Engineer: The target is a DUF3575 domain-containing protein from Flavobacteriaceae.

Target sequence: MIKKMILVCVITLTFNGLSAQENIVKASGIVGNAGVQFERSLSNHFSIIGQVGISSITTTVNSNNSKSNGFGFYVEGRYYFSSNKDLMEGWHIGPYYNSFMTKDDKDLKTNISSFGLGTGYQWVFDSKVTLGIVFGGGSLNIDSDIPEIEFLEIFGFLPHLGLSLGYNF

Starting nanobody, numbered sequentially along the chain: QVQLVESGGGLVQPGGSLRLSCAASGFTINDYYLYWVRQAPGKGPEWLSHMFPGSDSTKYTDSVKGRFTISRDNAKNTLYLQMNSLKPDDTAVYYCVALRFGPGLTFYWGQGTQVTVSS

Analyst: Every structure and binding outcome here is a computed prediction, not a measurement.

Engineer: The first design makes F52→S in CDR2, and G102→A and P103→I in CDR3. Binder F52 has no steady contact, while G102 and P103 form backbone hydrogen bonds with target G32, and P103 also with N33. What is your verdict?

Analyst: Favourable; predicted binding goes up, and this becomes the baseline. Binder I103 gives up target N33 but rests against G29 and A34. The G32 bonds persist, and binder S52 stays unengaged. Added nonpolar packing may explain the gain, though no substitution is isolated.

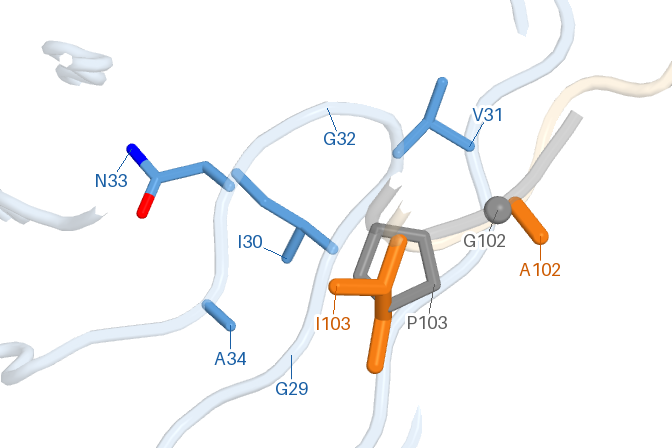
Binder P103→I and G102→A beside target G29 to A34, with old side chains gray, new ones orange and target residues blue. Here and below, any dashes link polar atoms that lie close in one sampled model; the text follows the consensus of the predictions, so the two can differ.

Engineer: Binder F101 touches target L158 and P159, and I103 touches G29 and A34. Is F101→V with I103→W likely to be harmful?

Analyst: Yes, likely very harmful. V101 keeps those partners and adds target V31, while W103 holds only backbone bonds to G32 and N33. Valine may fill too little space, or tryptophan need too much.

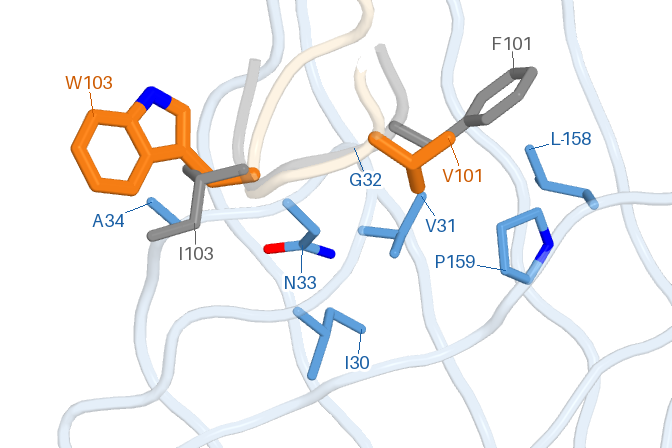
Binder I103→W and F101→V with target I30 to A34, L158 and P159.

Engineer: Binder F107 sits among target I57, T59, I112, I149 and L152, its backbone bonded to T58 and T60. Suppose F107→Y is introduced. What happens?

Analyst: Binding would probably weaken greatly. The binder cannot be placed reliably, so its new contacts are unknown. This mostly hydrophobic pocket may have neither room nor a partner for the hydroxyl.

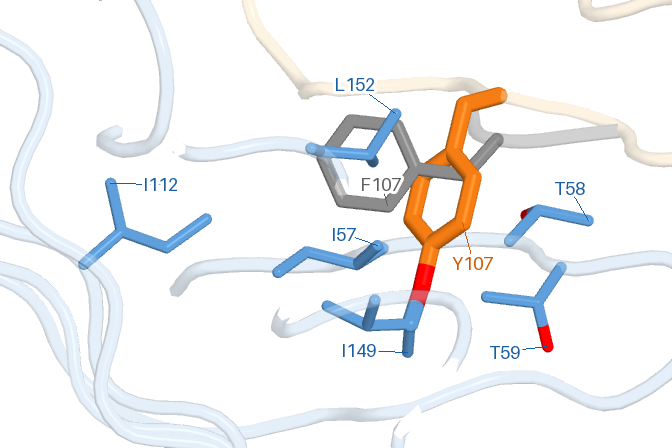
Binder F107→Y among target I57, I112, I149 and L152.

Engineer: Binder T106 only grazes target T58. Is the T106→D variant stronger or weaker than the baseline?

Analyst: A stronger binder in the prediction, so D106 is carried forward. It still only grazes target T58, which binder Y108 now lies against. The benefit may be indirect, as no salt bridge appears.

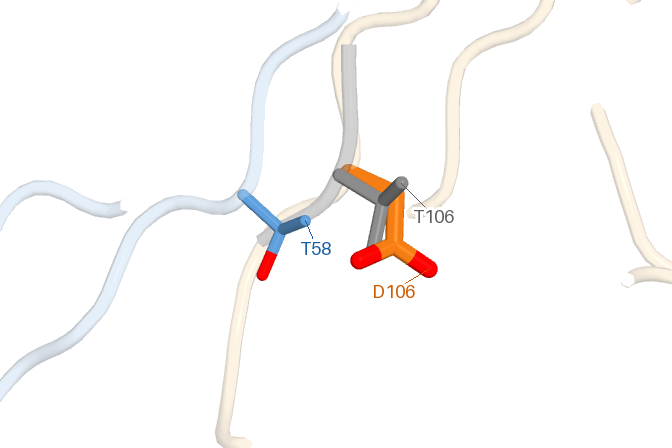
Binder T106→D beside target T58.

Engineer: Binder L99 touches target L152, G104 skims S56, and L105 meets I57 and F100. Is binding lost with L99→M, G104→L and L105→F?

Analyst: Yes, predicted binding declines sharply. Yet M99 adds target F155, F105 adds V31 and I112, and L104 still skims S56. Elsewhere, binder Y108 loses target T59, and binder Q111 its bond to target S63. Extra bulk or the loss of a flexible glycine may distort the loop.

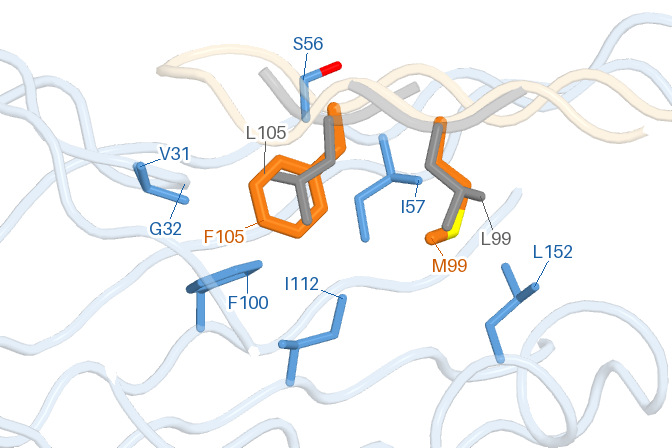
Binder L105→F and L99→M with target V31, I57, F100, I112 and L152.

Engineer: Binder Y33, in CDR1, touches target F155 and P159, G104 skims S56, and F107 fills its pocket. How do Y33→K, G104→L and F107→L alter the interaction?

Analyst: The modelled interaction is greatly diminished, with no trustworthy arrangement to read contacts from. Removing aromatic rings from hydrophobic surfaces is a plausible cause, but G104→L could contribute too.

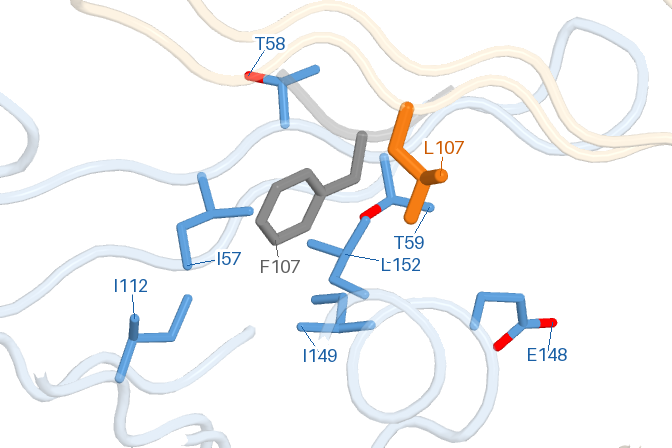
Binder F107→L among target I57, I112, I149 and L152.

Engineer: Binder F101 contacts target F155, L158 and P159, L105 meets I57 and F100, and Y108 lies along T58, T59 and T60. What is your verdict on F101→Y, L105→I and Y108→L?

Analyst: Unfavourable; computed binding goes down. Y101 trades target F155 for V31, I105 trades I57 for V31 and G32, and L108 keeps only T60. Reduced coverage of the target's helix and strand may be responsible.

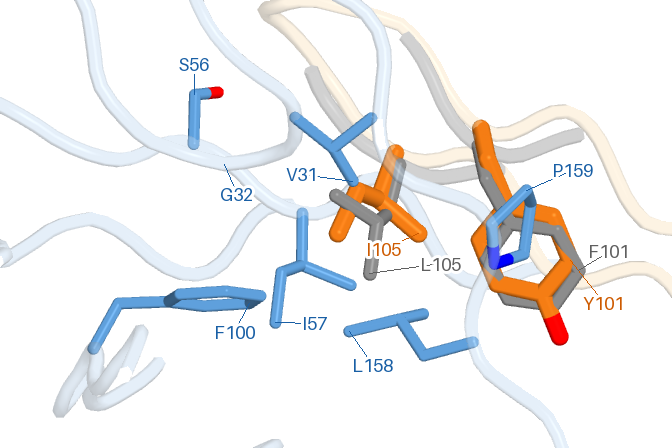
Binder L105→I and F101→Y with target V31, I57, F100, L158 and P159.

Engineer: Binder Y33 rests on target F155 and P159, and A102 bonds to G32 through its backbone. Are Y33→R and A102→L likely to hurt?

Analyst: Yes, they are predicted to be harmful. L102 keeps the bond without adding packing, and R33 has no lasting contact. A charged side chain probably suits that nonpolar patch poorly.

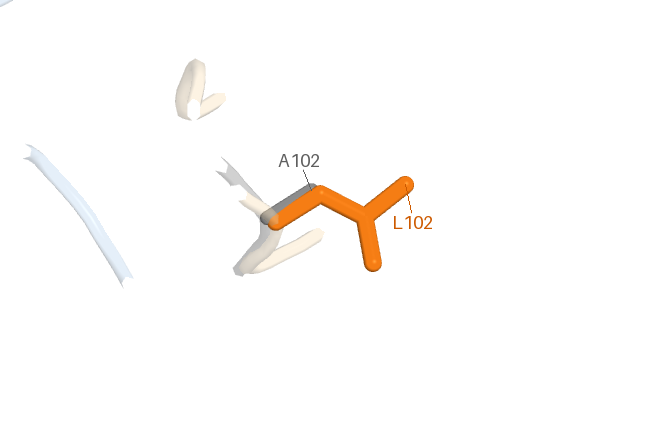
Binder A102→L, with no target residue close enough to be drawn.

Engineer: Binder Y108 spans target T58 to T60. What would Y108→W alone do?

Analyst: Binding would probably weaken. W108 keeps target T59 and T60 but loses T58, suggesting that the larger ring sits less well on this threonine-rich strand.

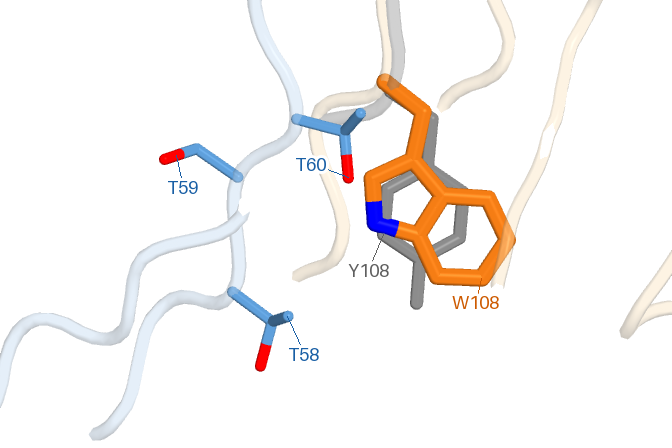
Binder Y108→W against target T58, T59 and T60.

Engineer: Binder I103 leans on target G29 and A34. Does I103→H give a stronger or weaker binder?

Analyst: A weaker one, as modelled. H103 keeps target A34 and gains a backbone bond to N33, but loses G29. Binder W109 also loses its bond to target E148. The small patch seems to prefer an aliphatic side chain to a polar ring.

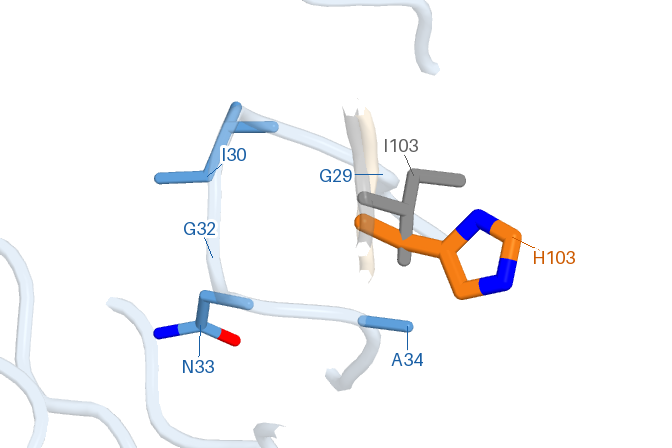
Binder I103→H beside target G29, G32, N33 and A34.

Engineer: Binder L105 touches target I57 and F100, and Y108 covers T58 to T60. Is binding lost with L105→I and Y108→H?

Analyst: No, it is predicted to be roughly preserved, and the baseline stays. I105 keeps both partners and adds target G32, while H108 touches T58 and T60 and hydrogen-bonds to T60. Each seems to retain suitable chemistry, though opposing effects could cancel.

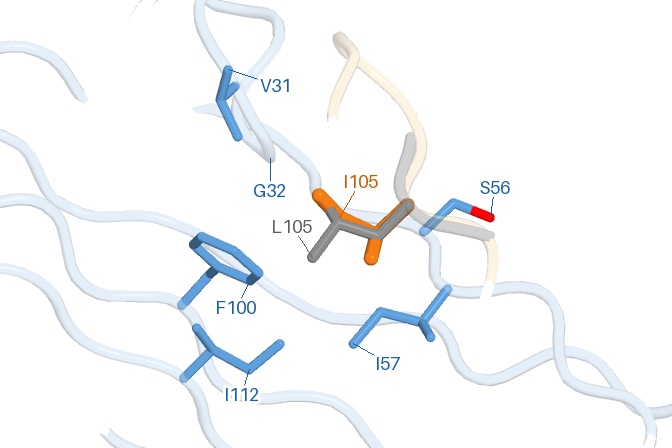
Binder L105→I near target G32, I57 and F100.

Engineer: Binder F101 meets target F155, L158 and P159, and A102 bonds to G32. How do F101→I and A102→G change the interaction?

Analyst: The predicted interaction is much diminished. G102 keeps the bond, but I101 exchanges target F155 for V31, and binder F107 and Y108 lose some packing. Removing the ring while adding flexibility may unsettle CDR3.

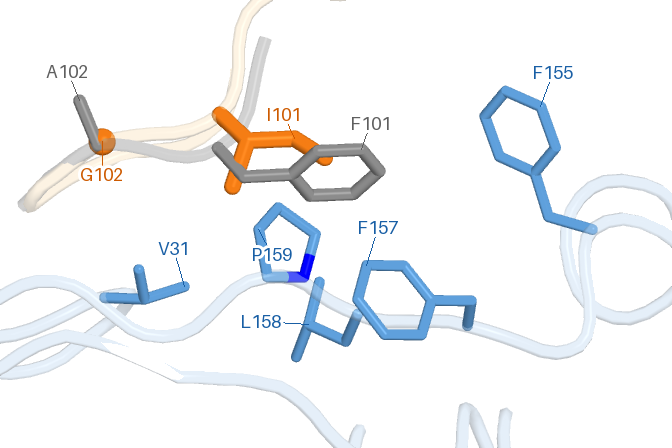
Binder F101→I and A102→G with target V31, F155, L158 and P159.

Engineer: Binder Y35, in CDR1, touches target F155, while binder S55, in CDR2, has no stable contact. Your verdict on Y35→L with S55→D?

Analyst: Favourable; predicted binding goes up, and both join the baseline. L35 hardly reaches target F155, but binder H50 now settles against it, perhaps using the freed space. D55 stays unengaged, so the contacts explain little of the gain.

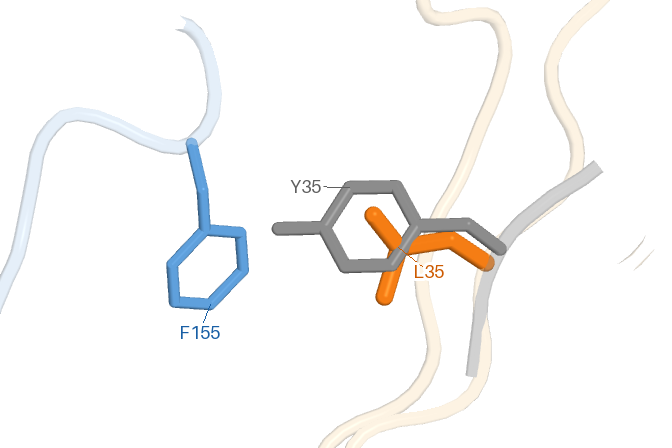
Binder Y35→L beside target F155.

Engineer: Binder F101 still meets target F155, L158 and P159, A102 bonds to G32, and D106 grazes T58. Are F101→I, A102→G and D106→T likely to be harmful?

Analyst: Yes, a large loss is expected. I101 again swaps target F155 for V31, and binder L99 loses target L152 and F155. G102 and T106 keep the old contacts. The first two substitutions fare similarly without D106→T, so they probably suffice for the loss.

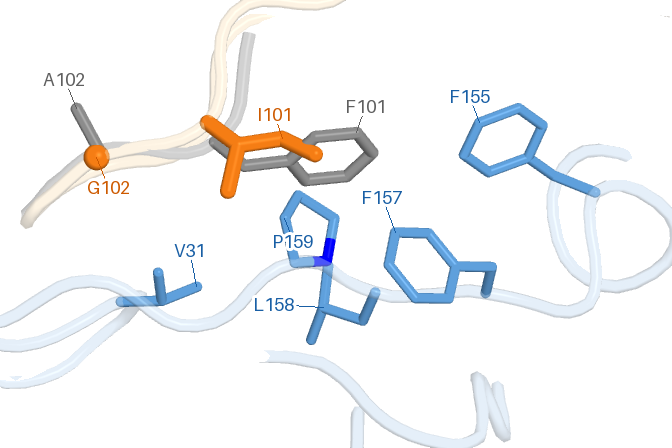
Binder F101→I and A102→G near target V31, F155 and F157 to P159.

Engineer: Binder L99 touches target L152 and F155, F107 sits among I57, I112, I149 and L152, and Y108 spans T58 to T60. Suppose L99→I, F107→Q and Y108→L are introduced?

Analyst: Binding would probably fall steeply. Q107 hydrogen-bonds to target T59 and E148 but leaves all three isoleucines. I99 retains only target L152, and L108 only T60. The new polar bonds apparently cannot replace the hydrophobic packing.

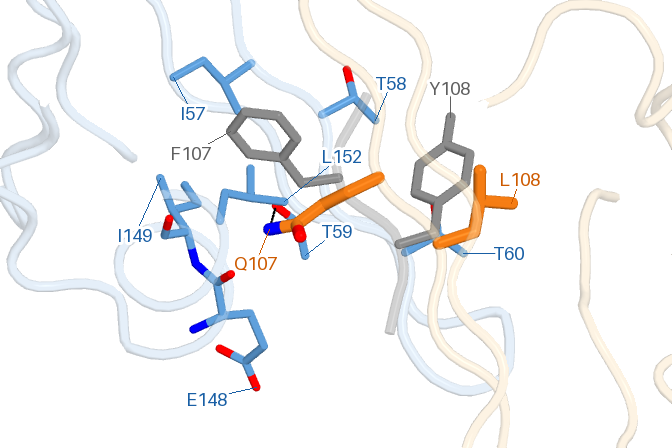
Binder F107→Q and Y108→L with target I57 to T60, E148, I149 and L152.

Engineer: Binder I103 contacts target G29 and A34, and Y108 the threonine stretch. Is I103→F with Y108→W stronger or weaker than the baseline?

Analyst: Weaker, by prediction. F103 trades target A34 for I30 and adds a backbone bond to N33. W108 reaches all three threonines this time, so losing target T58 is not a general explanation. Both rings may be too bulky.

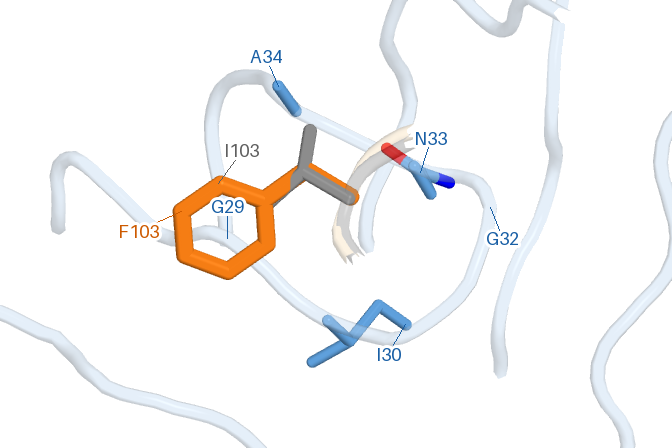
Binder I103→F beside target G29, I30, N33 and A34.

Engineer: Binder Y33 touches target F155, and L99 touches L152 and F155. Is binding lost with Y33→F and L99→P?

Analyst: Yes, modelled binding declines severely. F33 keeps target F155, whereas P99 makes no steady contact. Proline is the likelier cause, since it removes packing and restricts the backbone early in CDR3.

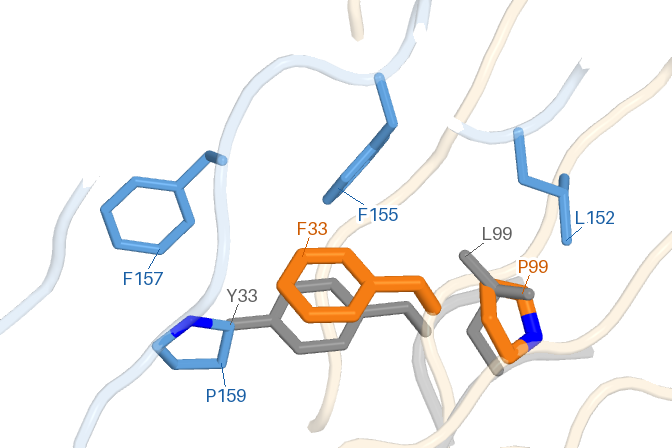
Binder Y33→F and L99→P with target L152, F155, F157 and P159.

Engineer: Binder L105 lies against target V31, I57 and F100, and D106 brushes T58. How do L105→G and D106→T alter the interaction?

Analyst: The computed interaction is greatly diminished. G105 keeps the backbone bonds to target S56 and T58 but has no side chain to bury, which probably matters. T106 still brushes target T58, but it undoes an earlier gain and may share the cost.

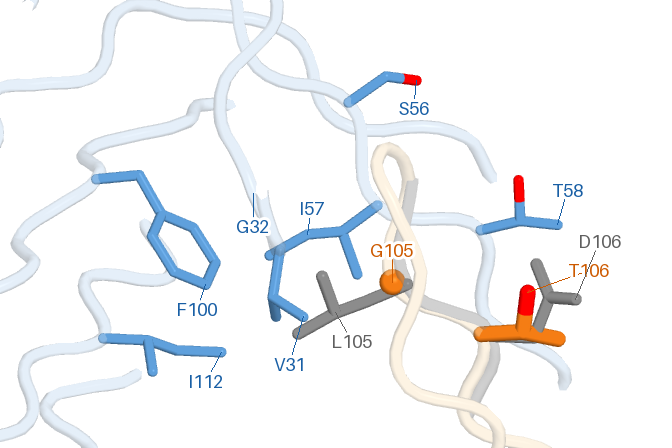
Binder L105→G and D106→T with target V31, S56, I57, T58 and F100.

Engineer: Which design is best overall?

Analyst: The one carrying Y35→L, F52→S, S55→D, G102→A, P103→I and T106→D. It is predicted to bind far better than the start, with a confidently modelled interface.

Final sequence: QVQLVESGGGLVQPGGSLRLSCAASGFTINDYYLLWVRQAPGKGPEWLSHMSPGDDSTKYTDSVKGRFTISRDNAKNTLYLQMNSLKPDDTAVYYCVALRFAIGLDFYWGQGTQVTVSS

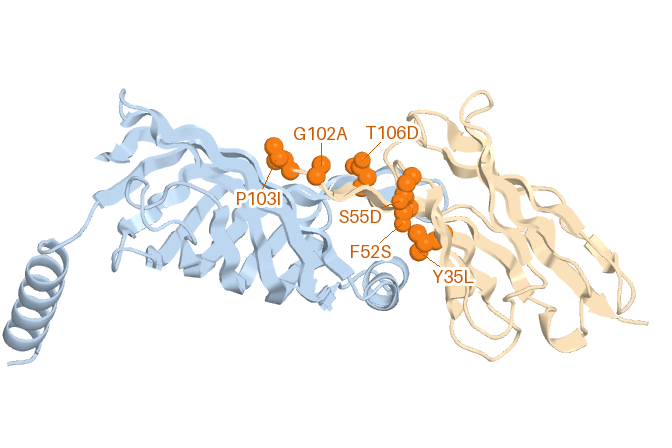
The whole final complex, with the target pale blue, the binder pale orange and side chains that differ from the start as orange spheres.

Engineer: What does this target want from a binder?

Analyst: The predictions favour a CDR3 that pairs with a target strand while burying hydrophobic side chains beside it. The backbones of binder L105, F107 and framework W109 bond along target S56, T58 and T60. Binder Y33, V37, P45, H50, L99 and W109 cover the target's helical F151, L152 and F155.

In the binder, they favour phenylalanine at 107 and 101, leucine at 99, isoleucine at 103, and leucine or perhaps isoleucine at 105. Aspartate helps at 106, and tyrosine or perhaps histidine suits 108. L35, S52, D55 and A102 are supported only as parts of combinations.

They disfavour tyrosine at binder 107, histidine at 103 and tryptophan at 108. Combined substitutions also caution against charge at 33, proline at 99, losing the ring at 101, leucine at 104 and glycine at 105. Extra hydrogen bonds do not appear to make up for lost hydrophobic fit.